# Nanobody mutations at the surface of a Polyangium four-helix bundle

The target was a four-helix bundle protein from Polyangium: MAGDAAGVAEQIERKDSDLARQLRRAMHSVALNTAEGAGNVAGHKRQRYQSALGSACEVLACIQVAQAMRYIGGVDARVLERMDHVIATLGRLVYRRTS

The starting binder was a nanobody (VHH): QVQLVESGGGLVQAGDSLRLSCAASGRLLGIYKMGWFRQAPGKERERVASIRVLTGRTDYADSVKGRFTISRDNAKRTLYLQMNTLKPEDTAVYYCAAEFYYGAIYWGQGTQVTVSS

Here is the predicted structure of the unmutated complex.
């Protein structure tokens, strides 16, 4: 995940360094809050996954902006799939969805 | 916050095609999946097709595979459902839906599709 984000952020940085920084921070936050959620018990576990999901939303928003502005045109489909999988997994953990 | 407005429904004969449109406005950031659902009288609302915003991955109900195609335009403000080879059992109110990463699902008002034999 972190290596995948680095490649996308590098593409964005050439056009908009503030957006690239925001994407990098959000990705790091996903990793940290996911790790903390895995280590917590009971009620605090969901709270940490909720924080991770909020950061994942920021990742999604950054990517959507970058796509709309055409900062990224050659993102590896496997990178996008992995990012999508993380968001879907966190959503299931927080909201216990079956999708 | 997000508003979804469907159009393109109507009365057609079996074998005909229709194209539904869903105009999205308001707060669009954070939508992770969009889709079309339908509800026939006396039945539960069912998923017809969905598309993942980030990847473009699509999913279809078995009953419509090969006949229906979901797509989004490049501006990503309009969702489409191309419905080919329509059958009377496709008769339903069709709803556009947007699912956000936090689980909330927002619905349009629906558009009626009626397929006569």
């Amino acid at each position: 995940m972190a290596g995948d984000a680095a490649g996308v952020a590098e593409q964005i940085e050439r056009k908009d360094s503030d957006l690239a920084r925001q994407l990098r921070r959000a990705m790091h936050s996903v990793a940290l809050n996911t790790a903390e959620g895995a280590g917590n018990v009971a009620g605090h576990k969901r709270q940490r996954y909720q924080s991770a999901l909020g950061s994942a939303c920021e990742v999604l928003a950054c990517i959507q902006v970058a796509q709309a502005m055409r900062y990224i045109g050659g993102v590896d489909a496997r990178v996008l799939e992995r990012m999508d999988h993380v968001i879907a997994t966190l959503g299931r953990l927080v909201y216990r969805r079956t999708s | 916050q997000v508003q979804l407005v469907e159009s393109g429904g109507g009365l057609v004969q079996a074998g005909d095609s229709l194209r539904l449109s869903c105009a999205a406005s308001g707060r669009l950031l954070g939508i992770y999946k969009m889709g079309w659902f339908r509800q026939a009288p006396g039945k539960e609302r069912e998923r017809v097709a969905s598309i993942r915003v980030l990847t473009g991955r699509t999913d279809y109900a078995d009953s419509v595979k090969g006949r229906f195609t979901i797509s989004r335009d490049n501006a990503k403000r309009t969702l489409y459902l191309q419905m080919n080879t329509l059958k009377p059992e496709d008769t339903a109110v069709y709803y556009c839906a947007a699912e956000f990463y936090y689980g909330a699902i927002y619905w349009g008002q629906g558009t009626q599709v009626t397929v006569s034999s």

The site was largely helical, with a nonpolar stretch (target Leu53, Cys57, Leu60, Ile63, Leu80, Met83 and Ala88) beside polar Gln64 and acidic Glu81 and Asp84. All three of the nanobody's binding loops, CDR1 to CDR3, reached the target. Residues are numbered sequentially along each chain, not by an antibody scheme. All structures and binding outcomes described here were computed, and none was measured.

Step 1. With L29F in CDR1 and Y101R in CDR3, the nanobody was expected to be a much weaker binder than the starting design. Leu29 had only grazed target Gln64 and Val65, while Tyr101 had rested on target Leu53 and Cys57. The variant had no reliable placement. A charge may have suited that nonpolar patch poorly, but this step could not separate the two mutations.

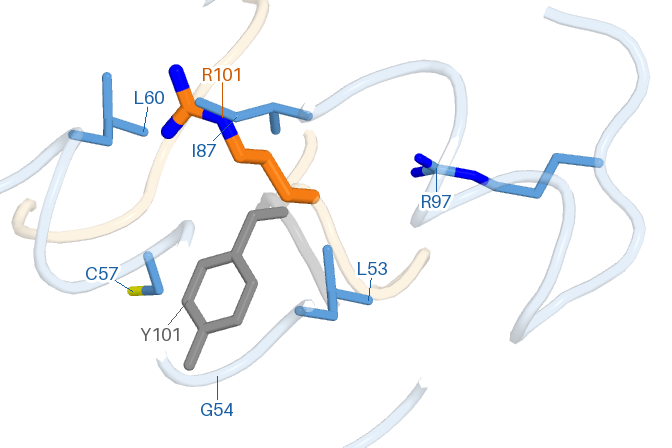
Y101R overlaid on the earlier pose near target Leu53 and Cys57, with the old side chain gray, the new one orange and target residues blue. These views use one predicted model apiece and draw its polar contacts as dashes; the text goes by what most predictions agree on, which may be fewer bonds.

Step 2. L54A in CDR2, paired with Y101E, underperformed the start by a wide margin in silico. Leu54 had nestled among target Leu60, Ile63, Leu80, Met83 and Asp84. No dependable pose emerged. Alanine probably left that space underfilled, and glutamate would have brought charge to the nonpolar patch under Tyr101.

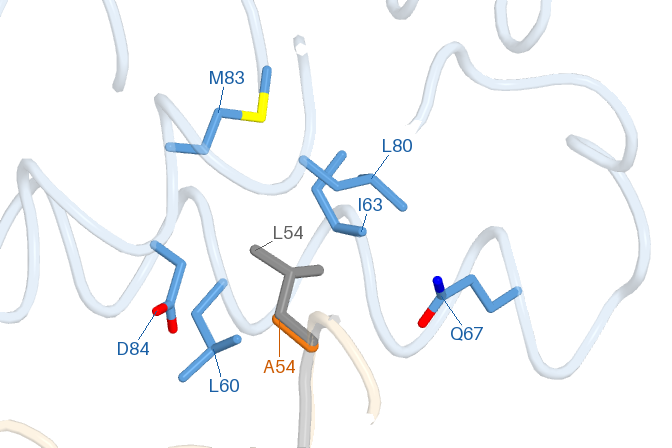
L54A overlaid on the earlier pose, with target Leu60, Ile63, Leu80 and Met83.

Step 3. The modelled interaction got weaker with R52G in CDR2 and Y101V. The pair removed both Arg52's salt bridge to target Asp84 and the ring lying against target Leu53 and Cys57. Either loss could have mattered, and the new pose was uncertain.

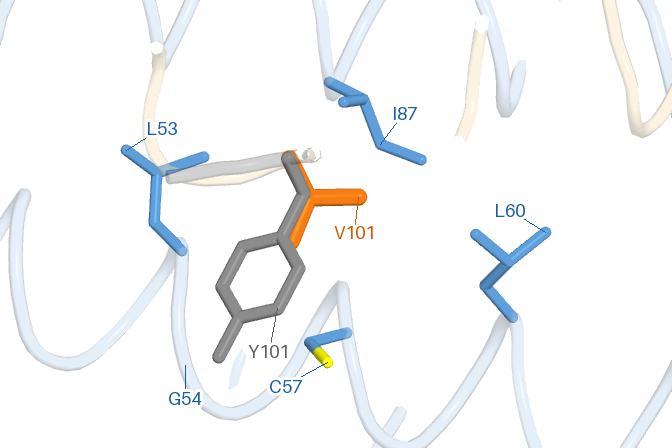
Y101V beside target Leu53, Cys57 and Leu60.

Step 4. Y32I, in CDR1, underperformed in silico. Tyr32 had lain against target Ala88, and the isoleucine variant could not be placed with confidence. That contact alone did not explain the decline.

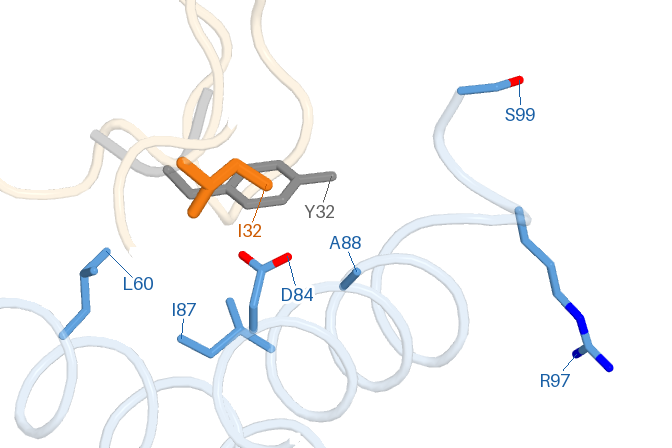
Y32I near target Asp84, Ile87 and Ala88.

Step 5. L29F alone was expected to give a weaker binder, so the start remained the best design so far. Leucine's light contact with target Gln64 and Val65 gave way to an unsettled pose, perhaps because the ring was too bulky. The steeper decline in step 1 suggested that Y101R had done additional harm.

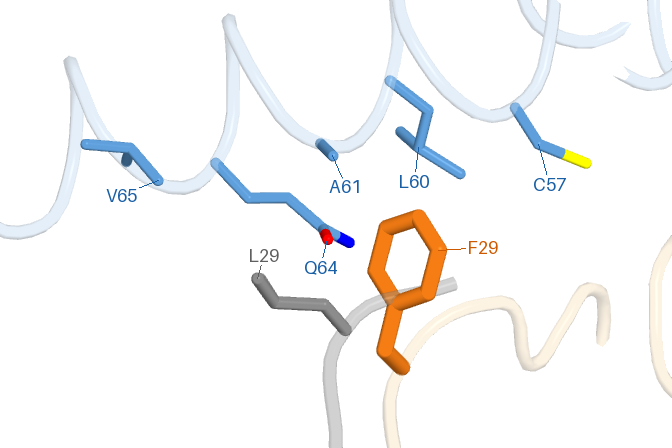
L29F near target Ala61, Gln64 and Val65.

Step 6. L29V with Y32R outperformed the start in silico and became the best design so far. The smaller Val29 settled against target Cys57. Arg32 kept tyrosine's contact with target Ala88 and added a salt bridge to Asp84, despite lying near the target's like-charged Arg92. The pose also shifted: binder Tyr101 left target Cys57 to lie against Asp84 and Ala88, hydrogen-bonding to Asp84, while binder Thr55 lost contact with that aspartate. Both mutations were carried forward, although neither could be credited alone.

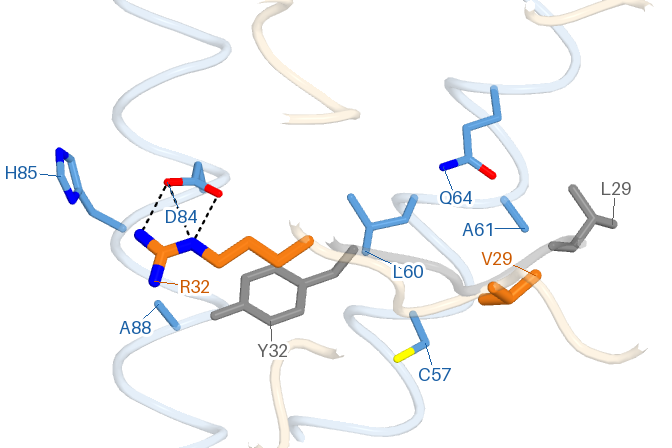
Y32R and L29V with target Cys57, Gln64, Asp84 and Ala88.

Step 7. Adding L54A and Y101T made the modelled interaction much weaker than in the step 6 design. Leu54 had occupied its nonpolar hollow, and Tyr101 had covered target Leu60, Asp84, Ile87 and Ala88. Shortening both side chains probably removed too much packing, and no trustworthy pose remained.

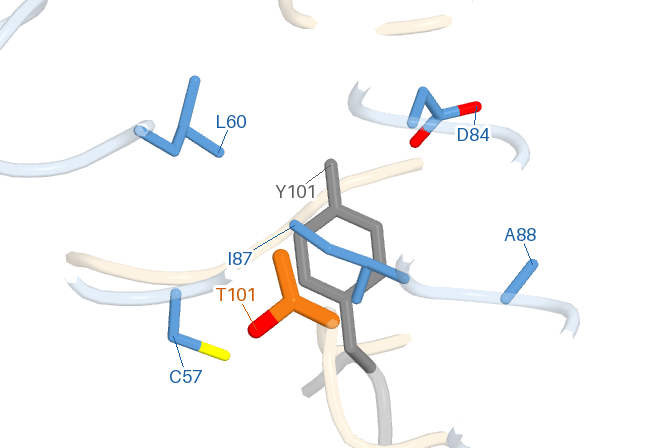
Y101T with target Leu60, Asp84, Ile87 and Ala88.

Step 8. The CDR3 pair Y101F and Y102M underperformed heavily in silico. Phenylalanine lacked the hydroxyl that presumably bonded to target Asp84, and methionine replaced a ring resting on Tyr95 in a target loop. With two changes and an unresolved pose, the cause could not be assigned.

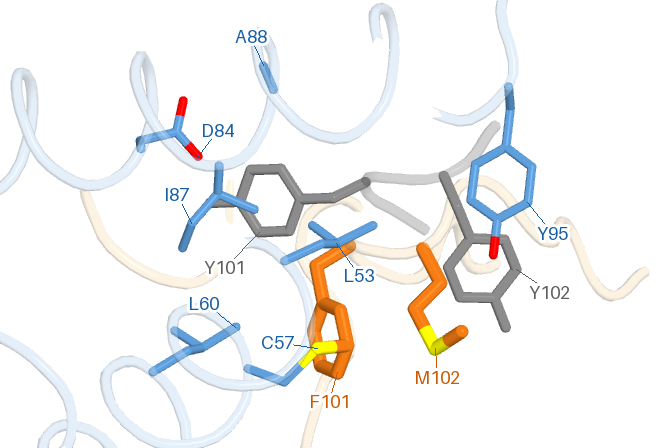
Y101F and Y102M with target Asp84, Ile87 and Tyr95.

Step 9. G30Y and R32G, both in CDR1, left the modelled interaction about the same and were not kept. Gly30 had hardly reached target Cys57 and Leu60, whereas Tyr30 leaned on Cys57. Gly32 gave up arginine's contacts, and binder Val29 left target Cys57. Meanwhile, binder Thr55 regained target Asp84, and binder Arg57 formed a salt bridge to target Glu81. Gains and losses may have cancelled.

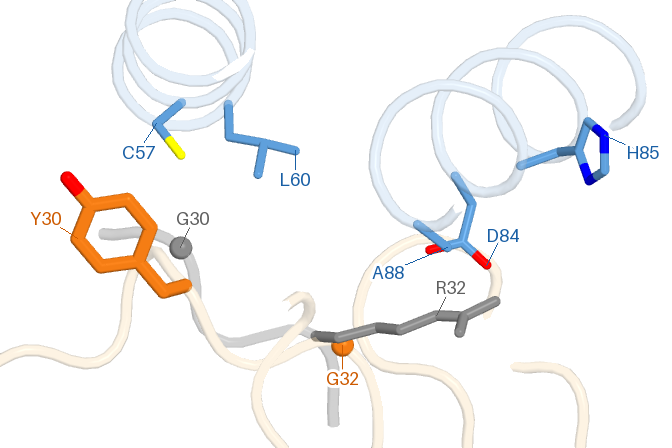
R32G and G30Y with target Cys57, Leu60, Asp84 and Ala88.

Step 10. R32K performed about level with the best design so far in silico and was not adopted. Lysine only brushed target Asp84 and Ala88, losing the salt bridge, and binder Tyr101 no longer packed against that aspartate. The Thr55 and Arg57 contacts of step 9 reappeared, suggesting that the binder could compensate for the missing bridge.

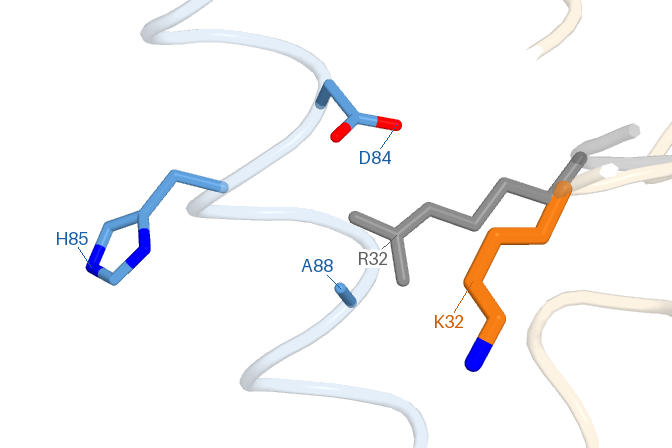
R32K beside target Asp84, His85 and Ala88.

Step 11. The L54Y variant was expected to be a far weaker binder. Leucine had fitted among target Leu60, Ile63, Leu80 and Met83, but tyrosine yielded no reliable pose. Its rigid, polar-tipped ring was probably too large for the hollow.

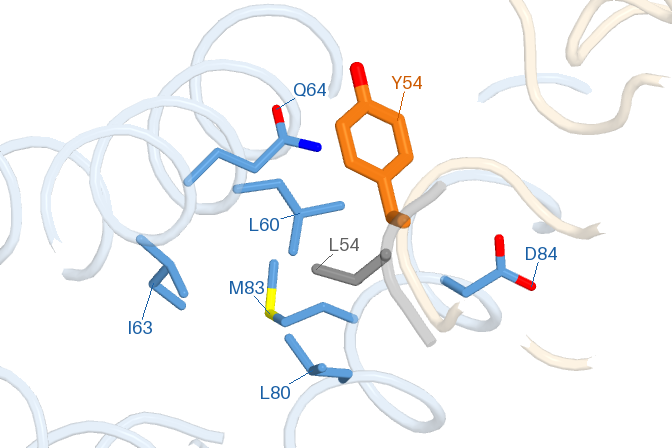
L54Y with target Leu60, Ile63, Leu80 and Met83.

Step 12. With G30M, the modelled interaction got much stronger. Where glycine had offered no side chain, methionine lay across target Leu53, Cys57 and Leu60. Its neighbor Val29 also gained contact with target Leu60 and a backbone hydrogen bond to target Gln64. The flexible, nonpolar chain probably followed this surface better than the tyrosine of step 9, which had engaged only Cys57, though alongside a second mutation. G30M joined L29V and Y32R in the best design so far.

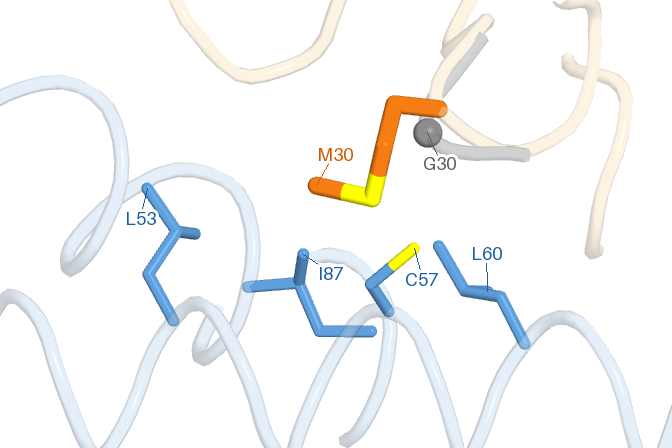
G30M with target Leu53, Cys57 and Leu60.

Step 13. R57K, in CDR2, made little difference in silico and was not retained. Arg57 had only marginal contact with target Glu81 in this design, and lysine made no lasting contact, so there was apparently little to lose.

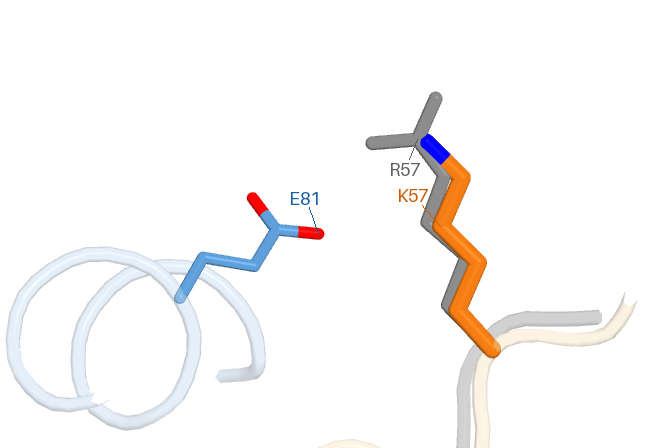
R57K near target Glu81.

Step 14. The CDR2 variant T55I was expected to bind about as well as the best design so far and was set aside. Isoleucine kept threonine's contacts with target Leu80 and Glu81 and added Asp84, while binder Arg52 gained a salt bridge to target Glu81. Extra hydrocarbon may have offered little beside acidic residues.

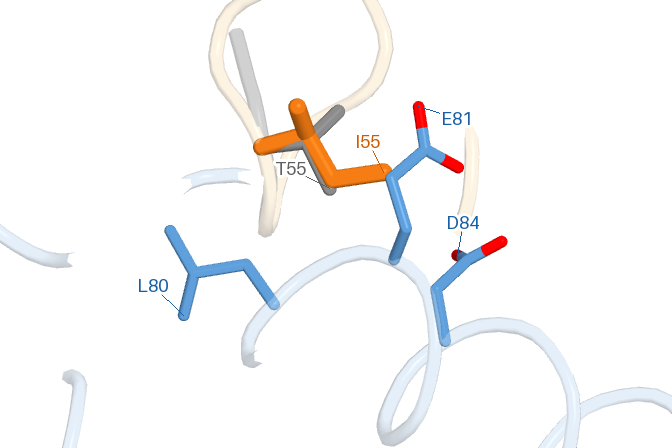
T55I with target Leu80, Glu81 and Asp84.

Step 15. L54Y, now made in the Met30 design, underperformed in silico. Tyrosine met target Leu60 and Gln64 but lost leucine's contacts with Ile63, Leu80, Met83 and Asp84. Binder Val29 also lost its hydrogen bond to target Gln64, and Met30 its contact with target Leu60. A poor fit in CDR2 thus appeared to disturb CDR1.

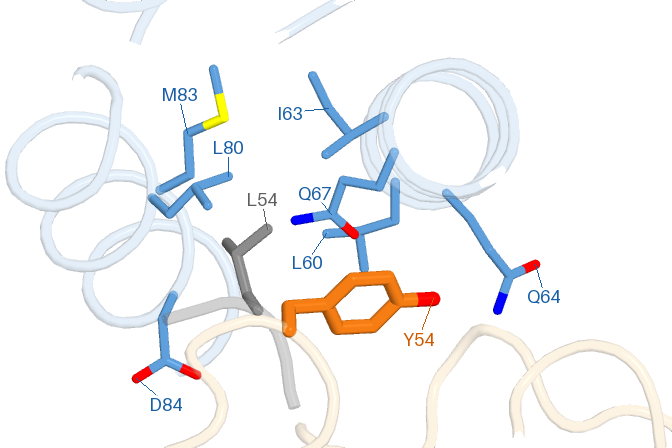
L54Y with target Leu60, Gln64, Leu80 and Met83.

Step 16. Y101H with Y102S made the modelled interaction much weaker. His101 kept the hydrogen bond to target Asp84 and contacts with Leu60, Ile87 and Ala88, and Ser102 still touched target Tyr95. Packing was lost between binder residue 101 and target Asp84, and between binder Leu54 and target Met83. These modest changes did not fully explain so large a decline, although smaller side chains may have buried less surface.

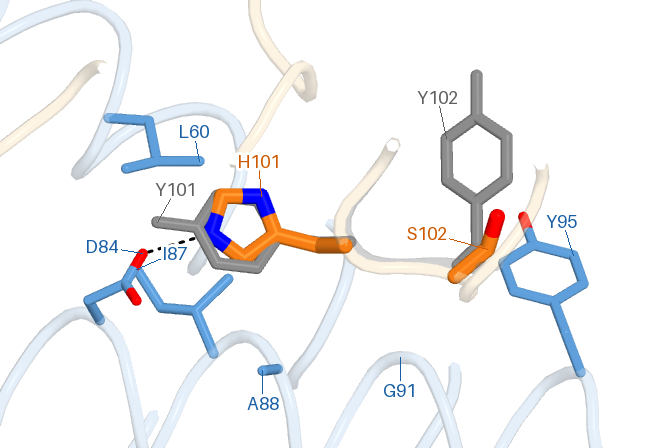
Y101H and Y102S with target Leu60, Asp84, Ile87 and Tyr95.

The best design overall came from step 12 and carried L29V, G30M and Y32R. It had a confidently predicted interface and was expected to be a much stronger binder than the start.

Its sequence was: QVQLVESGGGLVQAGDSLRLSCAASGRLVMIRKMGWFRQAPGKERERVASIRVLTGRTDYADSVKGRFTISRDNAKRTLYLQMNTLKPEDTAVYYCAAEFYYGAIYWGQGTQVTVSS

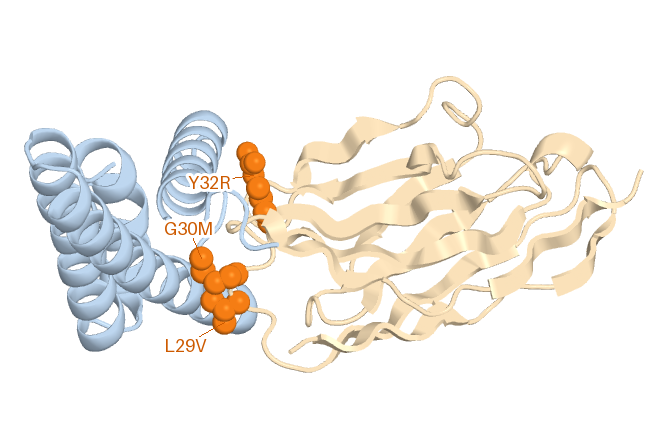
The final complex, with the target pale blue, the binder pale orange and the side chains changed from the start as orange spheres.

Against this target, the predictions favored well-fitted nonpolar side chains, supported by polar contacts to target Asp84 and Gln64. The clearest gain came from methionine at binder position 30, spanning target Leu53, Cys57 and Leu60, next to a compact valine at 29. They also favored keeping binder Leu54 in its hollow, Tyr101 against target Asp84, Ile87 and Ala88, and Tyr102 on target Tyr95, although neither tyrosine was mutated alone. Binder Arg32 and Arg52 both paired with target Asp84, but lysine served about equally at 32, and the mutations at 55 and 57 were neutral. The predictions argued against aromatic bulk at binder positions 29 and 54, isoleucine at 32, and every combination that shortened Leu54 or replaced Tyr101.